Researcher: The target is a phage integrase N-terminal SAM-like domain-containing protein from Haloarculaceae, and the binder is a nanobody.

Target sequence: MDLDDRLSEYEAILKYFDEKESSLSDDVLELNQRVLRFFFIEAFPDLSPKETTTEHVRDFLSQLDERDLKHSSKRRYLEVLSAFFSYSLRDEDIGAISFNPPGIVLKTYPRKPESEQ

Starting design: QVQLVESGGGLVQAGGTLKLSCAASGSISSFDLLAWYRQAPGKQRELVASILSSGGTTYADSVKGRFTISKDNAENTLYLRMNSLKPEDTAVYYCKASRLRNLILTSYWGQGTQVTVSS

Predicted starting complex, target first:
Amino acid sequence: MDLDDRLSEYEAILKYFDEKESSLSDDVLELNQRVLRFFFIEAFPDLSPKETTTEHVRDFLSQLDERDLKHSSKRRYLEVLSAFFSYSLRDEDIGAISFNPPGIVLKTYPRKPESEQ
Amino acid sequence: QVQLVESGGGLVQAGGTLKLSCAASGSISSFDLLAWYRQAPGKQRELVASILSSGGTTYADSVKGRFTISKDNAENTLYLRMNSLKPEDTAVYYCKASRLRNLILTSYWGQGTQVTVSS
């Protein structure tokens, strides 16, 4: 793997966490760190943020189902991912991320599970 | 534990220039990101500028073209050159050094230096 490509990937996350540390409560920051670690280290360890697709995000949701996460927790994870991608889209200096796959998936993700509608 | 100490603040007239320094007690080359933040009374602390270990820089829109962040790894010092200062730049300026390991951010903050810009 090209080290320059890996550096750009971590720089996007680094800048996001640096700014969010000043604006988020410790609990919310910890949730952000947990979600991004689970997505980029555990679920897709070789995936860069710029290569993320809606298929990766849907696969991620399926992996969360296998771990019996509640619907609200899965939605919360998706909201965290979407916020990261939205931040990175606006950062012209990084230039690593060009669209927001978690945000696209979130638009059709119901607030209540199907069993409760 | 790393200690960060800011200096170079003070009172300056609008249109003036200041250069802030942030001296680190340890090697700044060990950090992934170095930054300047500022906080005006009654407002949230905001990012002013940051510099990555790779050399990439980021600036808040309100300071682009006027402020320059730089670092000197040999002197373990981070700098902020502030040109064309405005009264709205009045704030306490803070130095921050950060590492990201396994997507966990660890940060160290300085105590701050006051910058006051009079009209």

How does this design sit on the target?

Modeller: It lies against a helical surface. In the binder's CDR3, L100, L103 and L105 cover a largely hydrophobic patch that includes target I13, F17 and L36. Alongside, binder Y37, K96, S98 and S107 make polar contacts with target D18 or E21, while CDR1 rests against target L14 and CDR2 meets target E11 and K15. All structures and effects on binding here come from computation, not experiment. Each mutant is compared with the parent sequence, meaning the best design so far.

Researcher: How would you describe the impact of L103E on binding?

Modeller: Strongly negative, the prediction says. This CDR3 leucine nestles among target Y10, I13, L36, R37 and I41. With glutamate, no reliable binding pose emerges, probably because burying a charge among mostly nonpolar groups is costly.

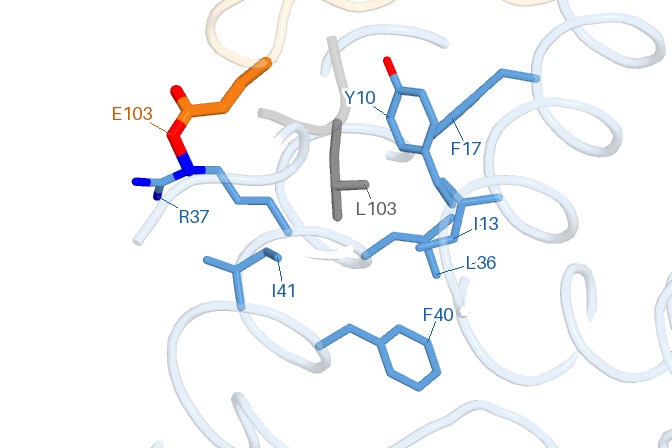
L103E near target I13, L36, R37 and I41, with the old side chain gray, the new one orange and target residues blue. Here and below, any dashes link polar atoms that lie close in one sampled model; the text follows the consensus of the predictions, so the two can differ.

Researcher: After S107N, does the binder attach better than before?

Modeller: No, it is predicted to attach far less well. The CDR3 serine hydrogen-bonds to target E21, and the mutant has no dependable pose. Asparagine can also donate hydrogen bonds, so its extra length may be the problem.

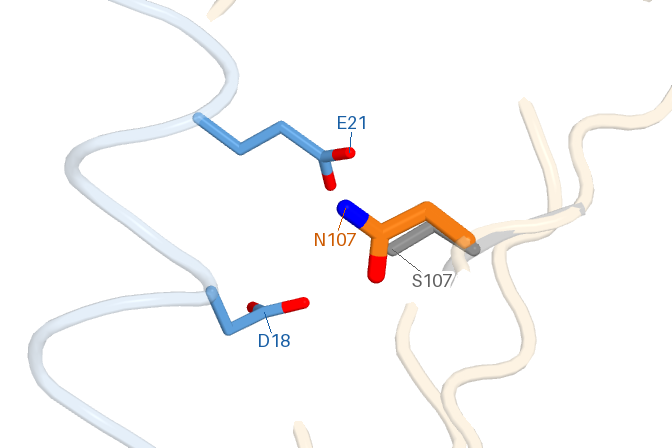
S107N, laid onto the parent's pose, beside target D18 and E21.

Researcher: What does Y59K do to affinity?

Modeller: It raises predicted affinity and joins the parent sequence. Neither tyrosine nor lysine at this CDR2 position touches the target consistently, so the contacts don't explain the gain.

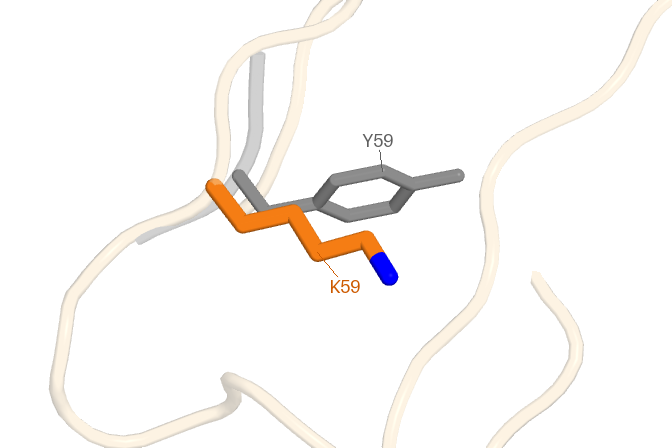
Y59K, with no target residue near enough to draw.

Researcher: Does L103V improve or worsen binding?

Modeller: It worsens modelled binding. Valine keeps target L36, R37 and I41 and picks up F17 and Q33, but loses I13. Binder D32 and L100 gain hydrogen bonds to target Y10, while binder L100 leaves target F17 and binder I104 leaves target R37. The shorter side chain may fill the patch less well and unsettle its neighbours.

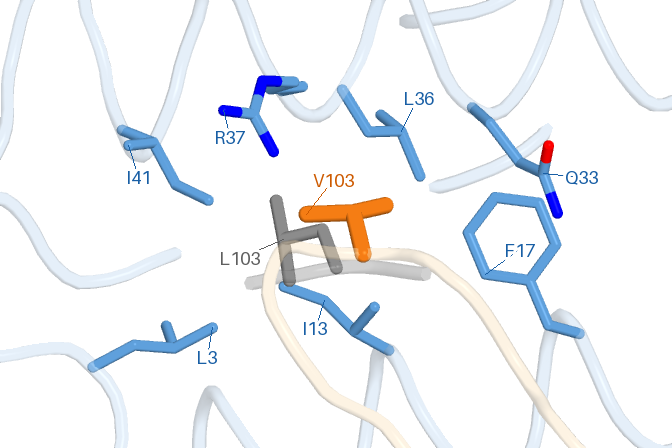
L103V among target I13, F17, Q33, L36, R37 and I41.

Researcher: What is the outcome of S54L for complex formation?

Modeller: Complex formation is predicted to be strongly disfavoured. Leucine removes the CDR2 hydroxyl that bonds to target E11, and no convincing pose remains. A bulky, nonpolar group is probably a poor neighbour for that carboxylate.

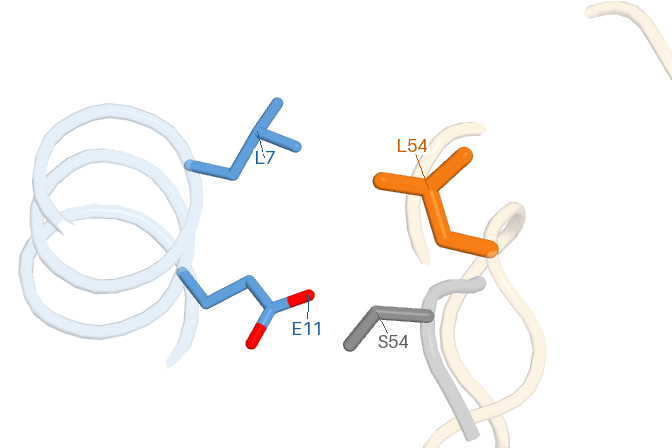
S54L beside target L7 and E11.

Researcher: What impact does S98Y have on binding?

Modeller: A very negative one is expected. This small CDR3 serine hydrogen-bonds to target D18, and with tyrosine the binder cannot be placed reliably. Tyrosine has a hydroxyl too, but its ring probably doesn't fit.

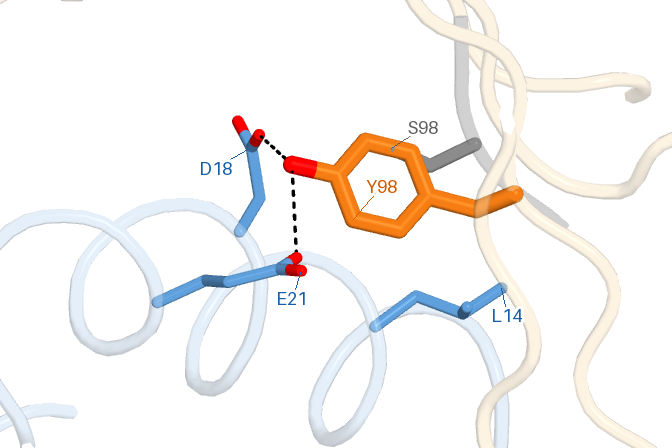
S98Y near target L14, D18 and E21.

Researcher: Does the binder attach better after I104A?

Modeller: No, less well in the prediction. The CDR3 isoleucine leans on target R37, whereas alanine only grazes target Q33. Arginine's hydrocarbon stem offers a packing surface that alanine seems too short to use.

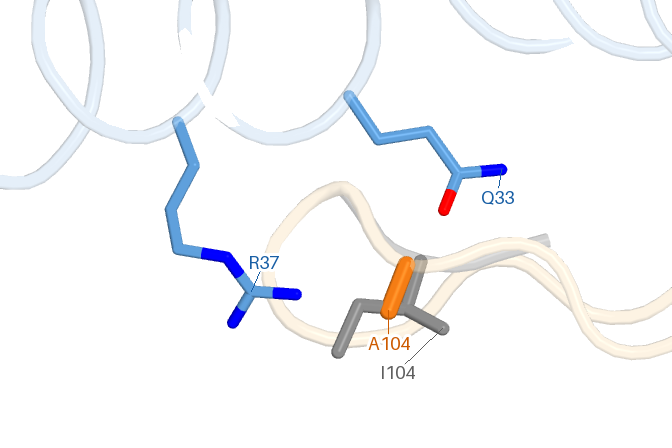
I104A beside target Q33 and R37.

Researcher: What do L33I and S107G together do to affinity?

Modeller: They reduce computed affinity. In CDR1, isoleucine still touches target L14 and D18, but glycine gives up the serine's bond to target E21. The binder shifts: its Y37 loses hydrogen bonds to target D18, its S50 gains one, its D32 bonds to target Y10, and its L47 moves from target E19 to S22. Neither edit can be blamed alone.

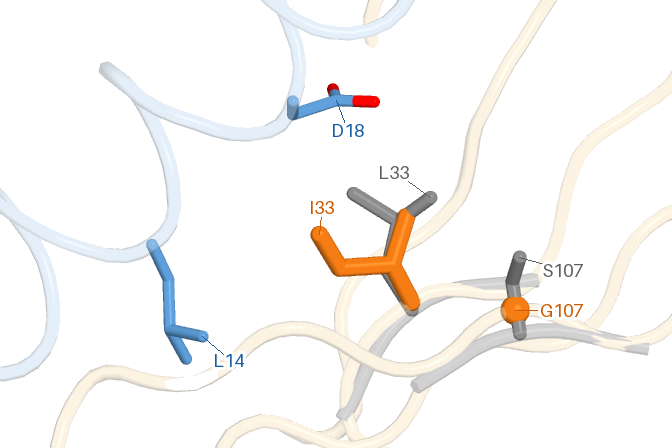
L33I and S107G, with the old binder laid onto the new pose, near target L14 and D18.

Researcher: Can you tell me whether D32M improves or worsens binding?

Modeller: It worsens predicted binding. The CDR1 aspartate rests against target L14, and methionine keeps that contact while also reaching target L7. The contacts don't account for the decline.

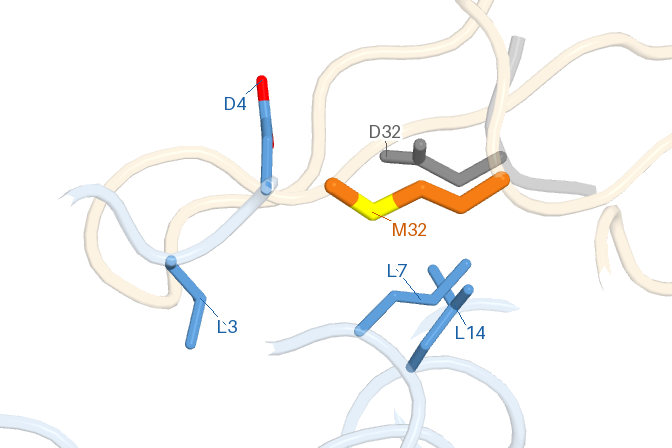
D32M near target L3, D4, L7 and L14.

Researcher: Predict the effect of S98L on complex formation.

Modeller: It is predicted to be heavily disfavoured, with no trustworthy pose. Leucine cannot replace the serine's hydrogen bond to target D18. Taken with tyrosine, this suggests there is little room here.

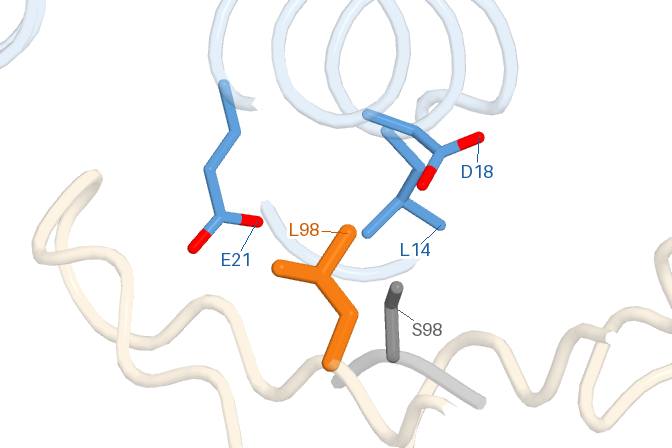
S98L near target L14, D18 and E21.

Researcher: How would you describe the impact of L52D?

Modeller: Sharply negative for modelled binding. This CDR2 leucine lies across target E11, L14 and K15, and the mutant finds no settled pose. Aspartate removes nonpolar surface and may also repel target E11.

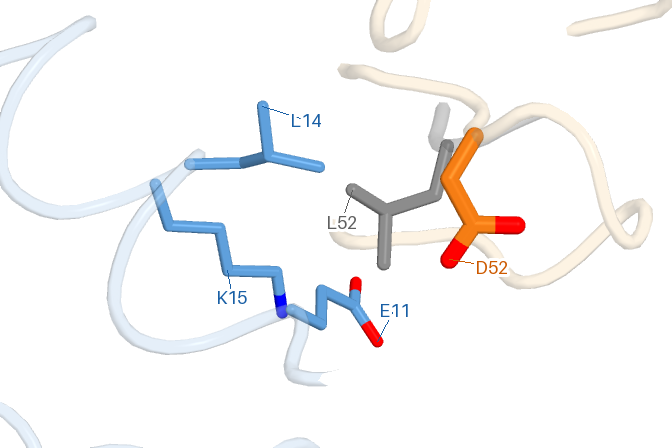
L52D beside target E11, L14 and K15.

Researcher: With L105K, does the binder attach better?

Modeller: No, it is expected to attach much less well. The CDR3 leucine sits against target F17 and E21, with its backbone bonded to target Q33. Lysine might seem a partner for that glutamate, but no reliable pose results, suggesting that leucine's fit matters more.

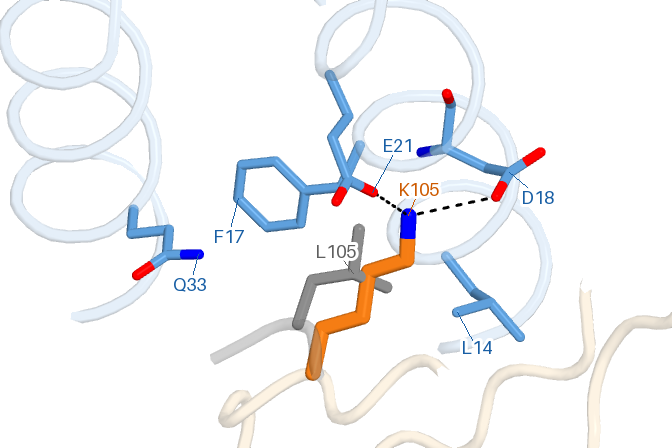
L105K near target F17, E21 and Q33.

Researcher: What does L33G do to affinity?

Modeller: It greatly reduces predicted affinity. The leucine covers target L14 and D18, and without it the binder's placement is uncertain. Glycine probably leaves a gap and may loosen CDR1.

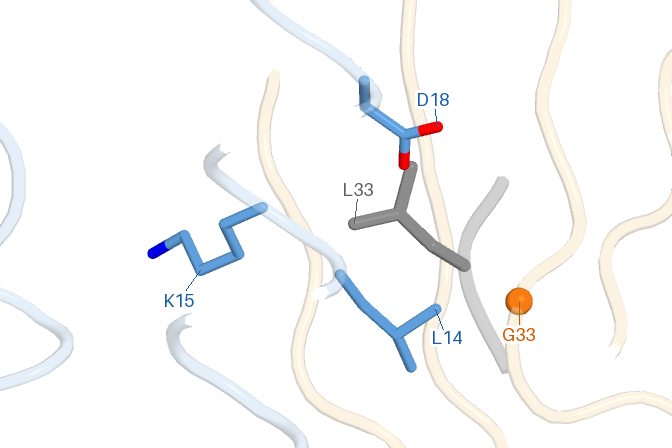
L33G beside target L14, K15 and D18.

Researcher: Does L103Y improve binding or worsen it?

Modeller: It worsens computed binding. Tyrosine keeps the leucine's partners and adds target F17 and F40, while binder D32 and L100 gain bonds to target Y10. However, binder Y37 loses its bond to the backbone of target D18, and binder L47 and L100 lose target E19 and F17, respectively. Accommodating the ring may disturb the wider fit.

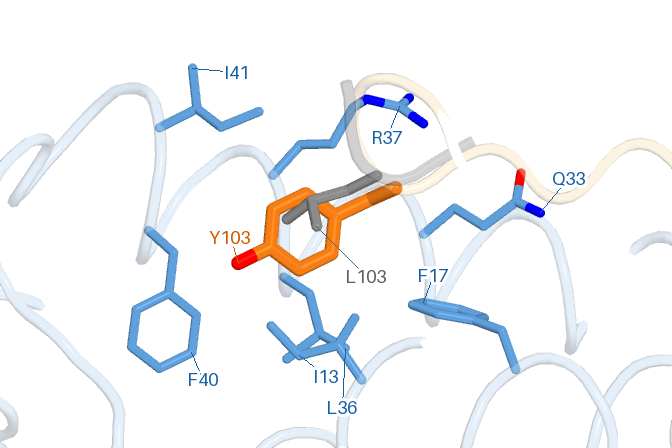
L103Y among target I13, F17, L36, R37, F40 and I41.

Researcher: What is the outcome of G56K with T58S for complex formation?

Modeller: It is predicted to be favoured, and both CDR2 edits enter the parent sequence. Glycine has no lasting target contact, whereas lysine forms a salt bridge with target E11. Serine preserves the threonine's hydrogen bonds to target K15 and D93. The new charge pair may help, but the edits come together, so neither earns sole credit.

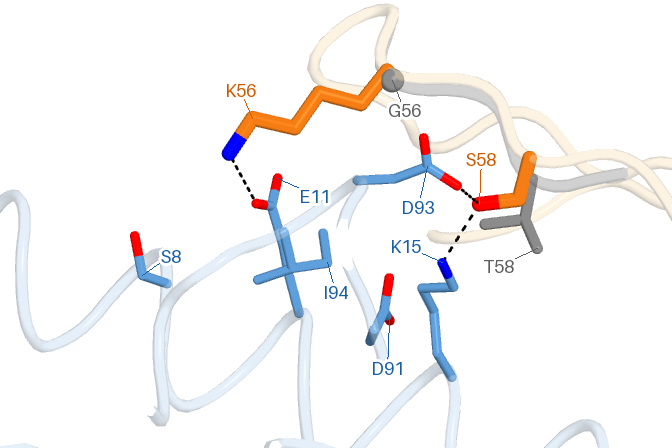
G56K and T58S near target E11, K15 and D93.

Researcher: What impact do L52I and L103R have together?

Modeller: A strongly negative one on predicted binding, with no credible pose. Isoleucine changes the shape facing target E11, L14 and K15, while arginine brings a positive charge into the hydrophobic patch beside target R37. Either or both could be responsible.

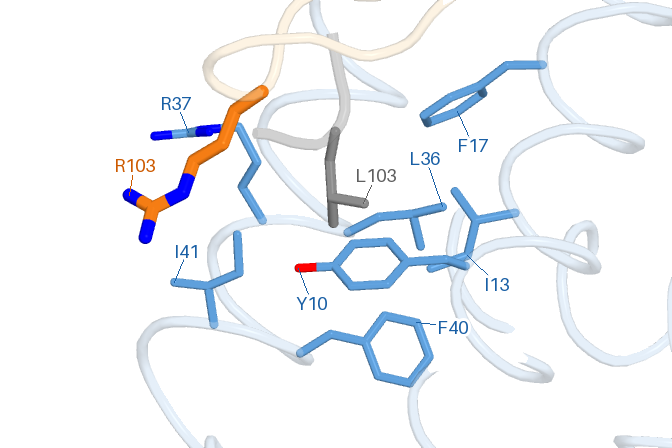
L103R, laid onto the parent's pose, near target I13, L36, R37 and I41.

Researcher: Does the binder attach better after L105I?

Modeller: No, far less well by prediction. Leucine contacts target F17 and E21 and bonds through its backbone to target Q33, but isoleucine yields no dependable pose. The two are alike in size and hydrophobicity, so branching next to the backbone may spoil the fit.

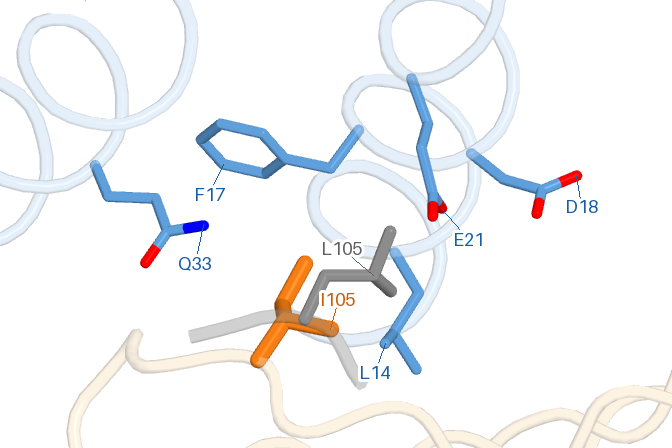
L105I near target F17, E21 and Q33.

Researcher: What does K56T do to affinity?

Modeller: It raises predicted affinity and is carried forward. Threonine trades the salt bridge with target E11 for packing against target D93. Binder L52 gains contact with target I94, and the backbone of binder S54 bonds to target E11, although binder K96 and S98 lose hydrogen bonds to target D18. A closer fit of CDR2 against the target's loop may outweigh those losses.

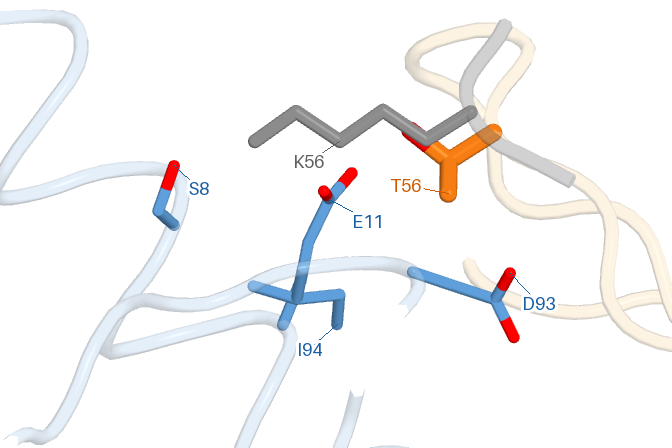
K56T near target E11, D93 and I94.

Researcher: Which design is best overall?

Modeller: The one carrying G56T, T58S and Y59K relative to the start, all in CDR2. It is predicted to bind far better than the starting design, and its interface is modelled with confidence.

Final design: QVQLVESGGGLVQAGGTLKLSCAASGSISSFDLLAWYRQAPGKQRELVASILSSGTTSKADSVKGRFTISKDNAENTLYLRMNSLKPEDTAVYYCKASRLRNLILTSYWGQGTQVTVSS

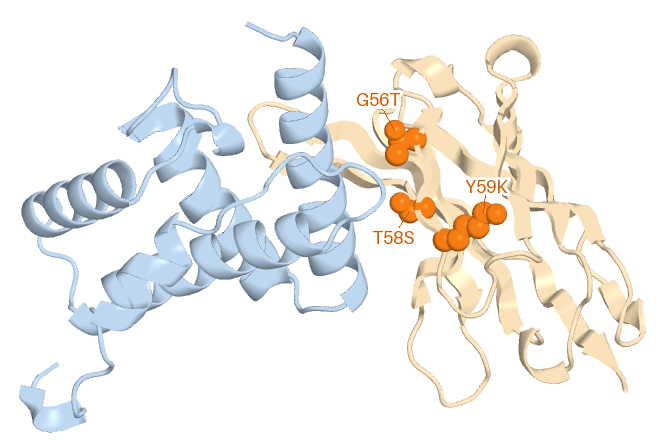
The whole final complex, with the target pale blue, the binder pale orange and the side chains of G56T, T58S and Y59K as orange spheres.

Researcher: What does this target want from a binder?

Modeller: The predictions favour well-shaped hydrophobic side chains on its helices: binder L103 against target I13, L36, R37 and I41, binder L105 against target F17 and E21, and binder L33 and L52 around target L14. Leucine beats every alternative tried at binder positions 103 and 105, even close relatives. Binder I104 adds useful packing on target R37. Binder L100, Y37 and K96 also sit in the interface, though no edit tests them.

Facing the target's acidic E11, D18 and E21, the predictions favour small polar residues, namely binder S54, S98 and S107. The final design lacks the hydrogen bond from binder S98, so small size may be what counts there. The gains come in CDR2, with threonine at 56 against target D93 and, for reasons the contacts don't show, lysine at 59. Serine at 58 keeps the bonds to target K15 and D93, but its own benefit is unknown.

The predictions argue against putting charges in place of the packing leucines, enlarging the serines at 54, 98 and 107, or trimming packing side chains to glycine or alanine. Nor do they reward extra contact for its own sake: D32M and L103Y both reach more of the target, yet are predicted to bind less well.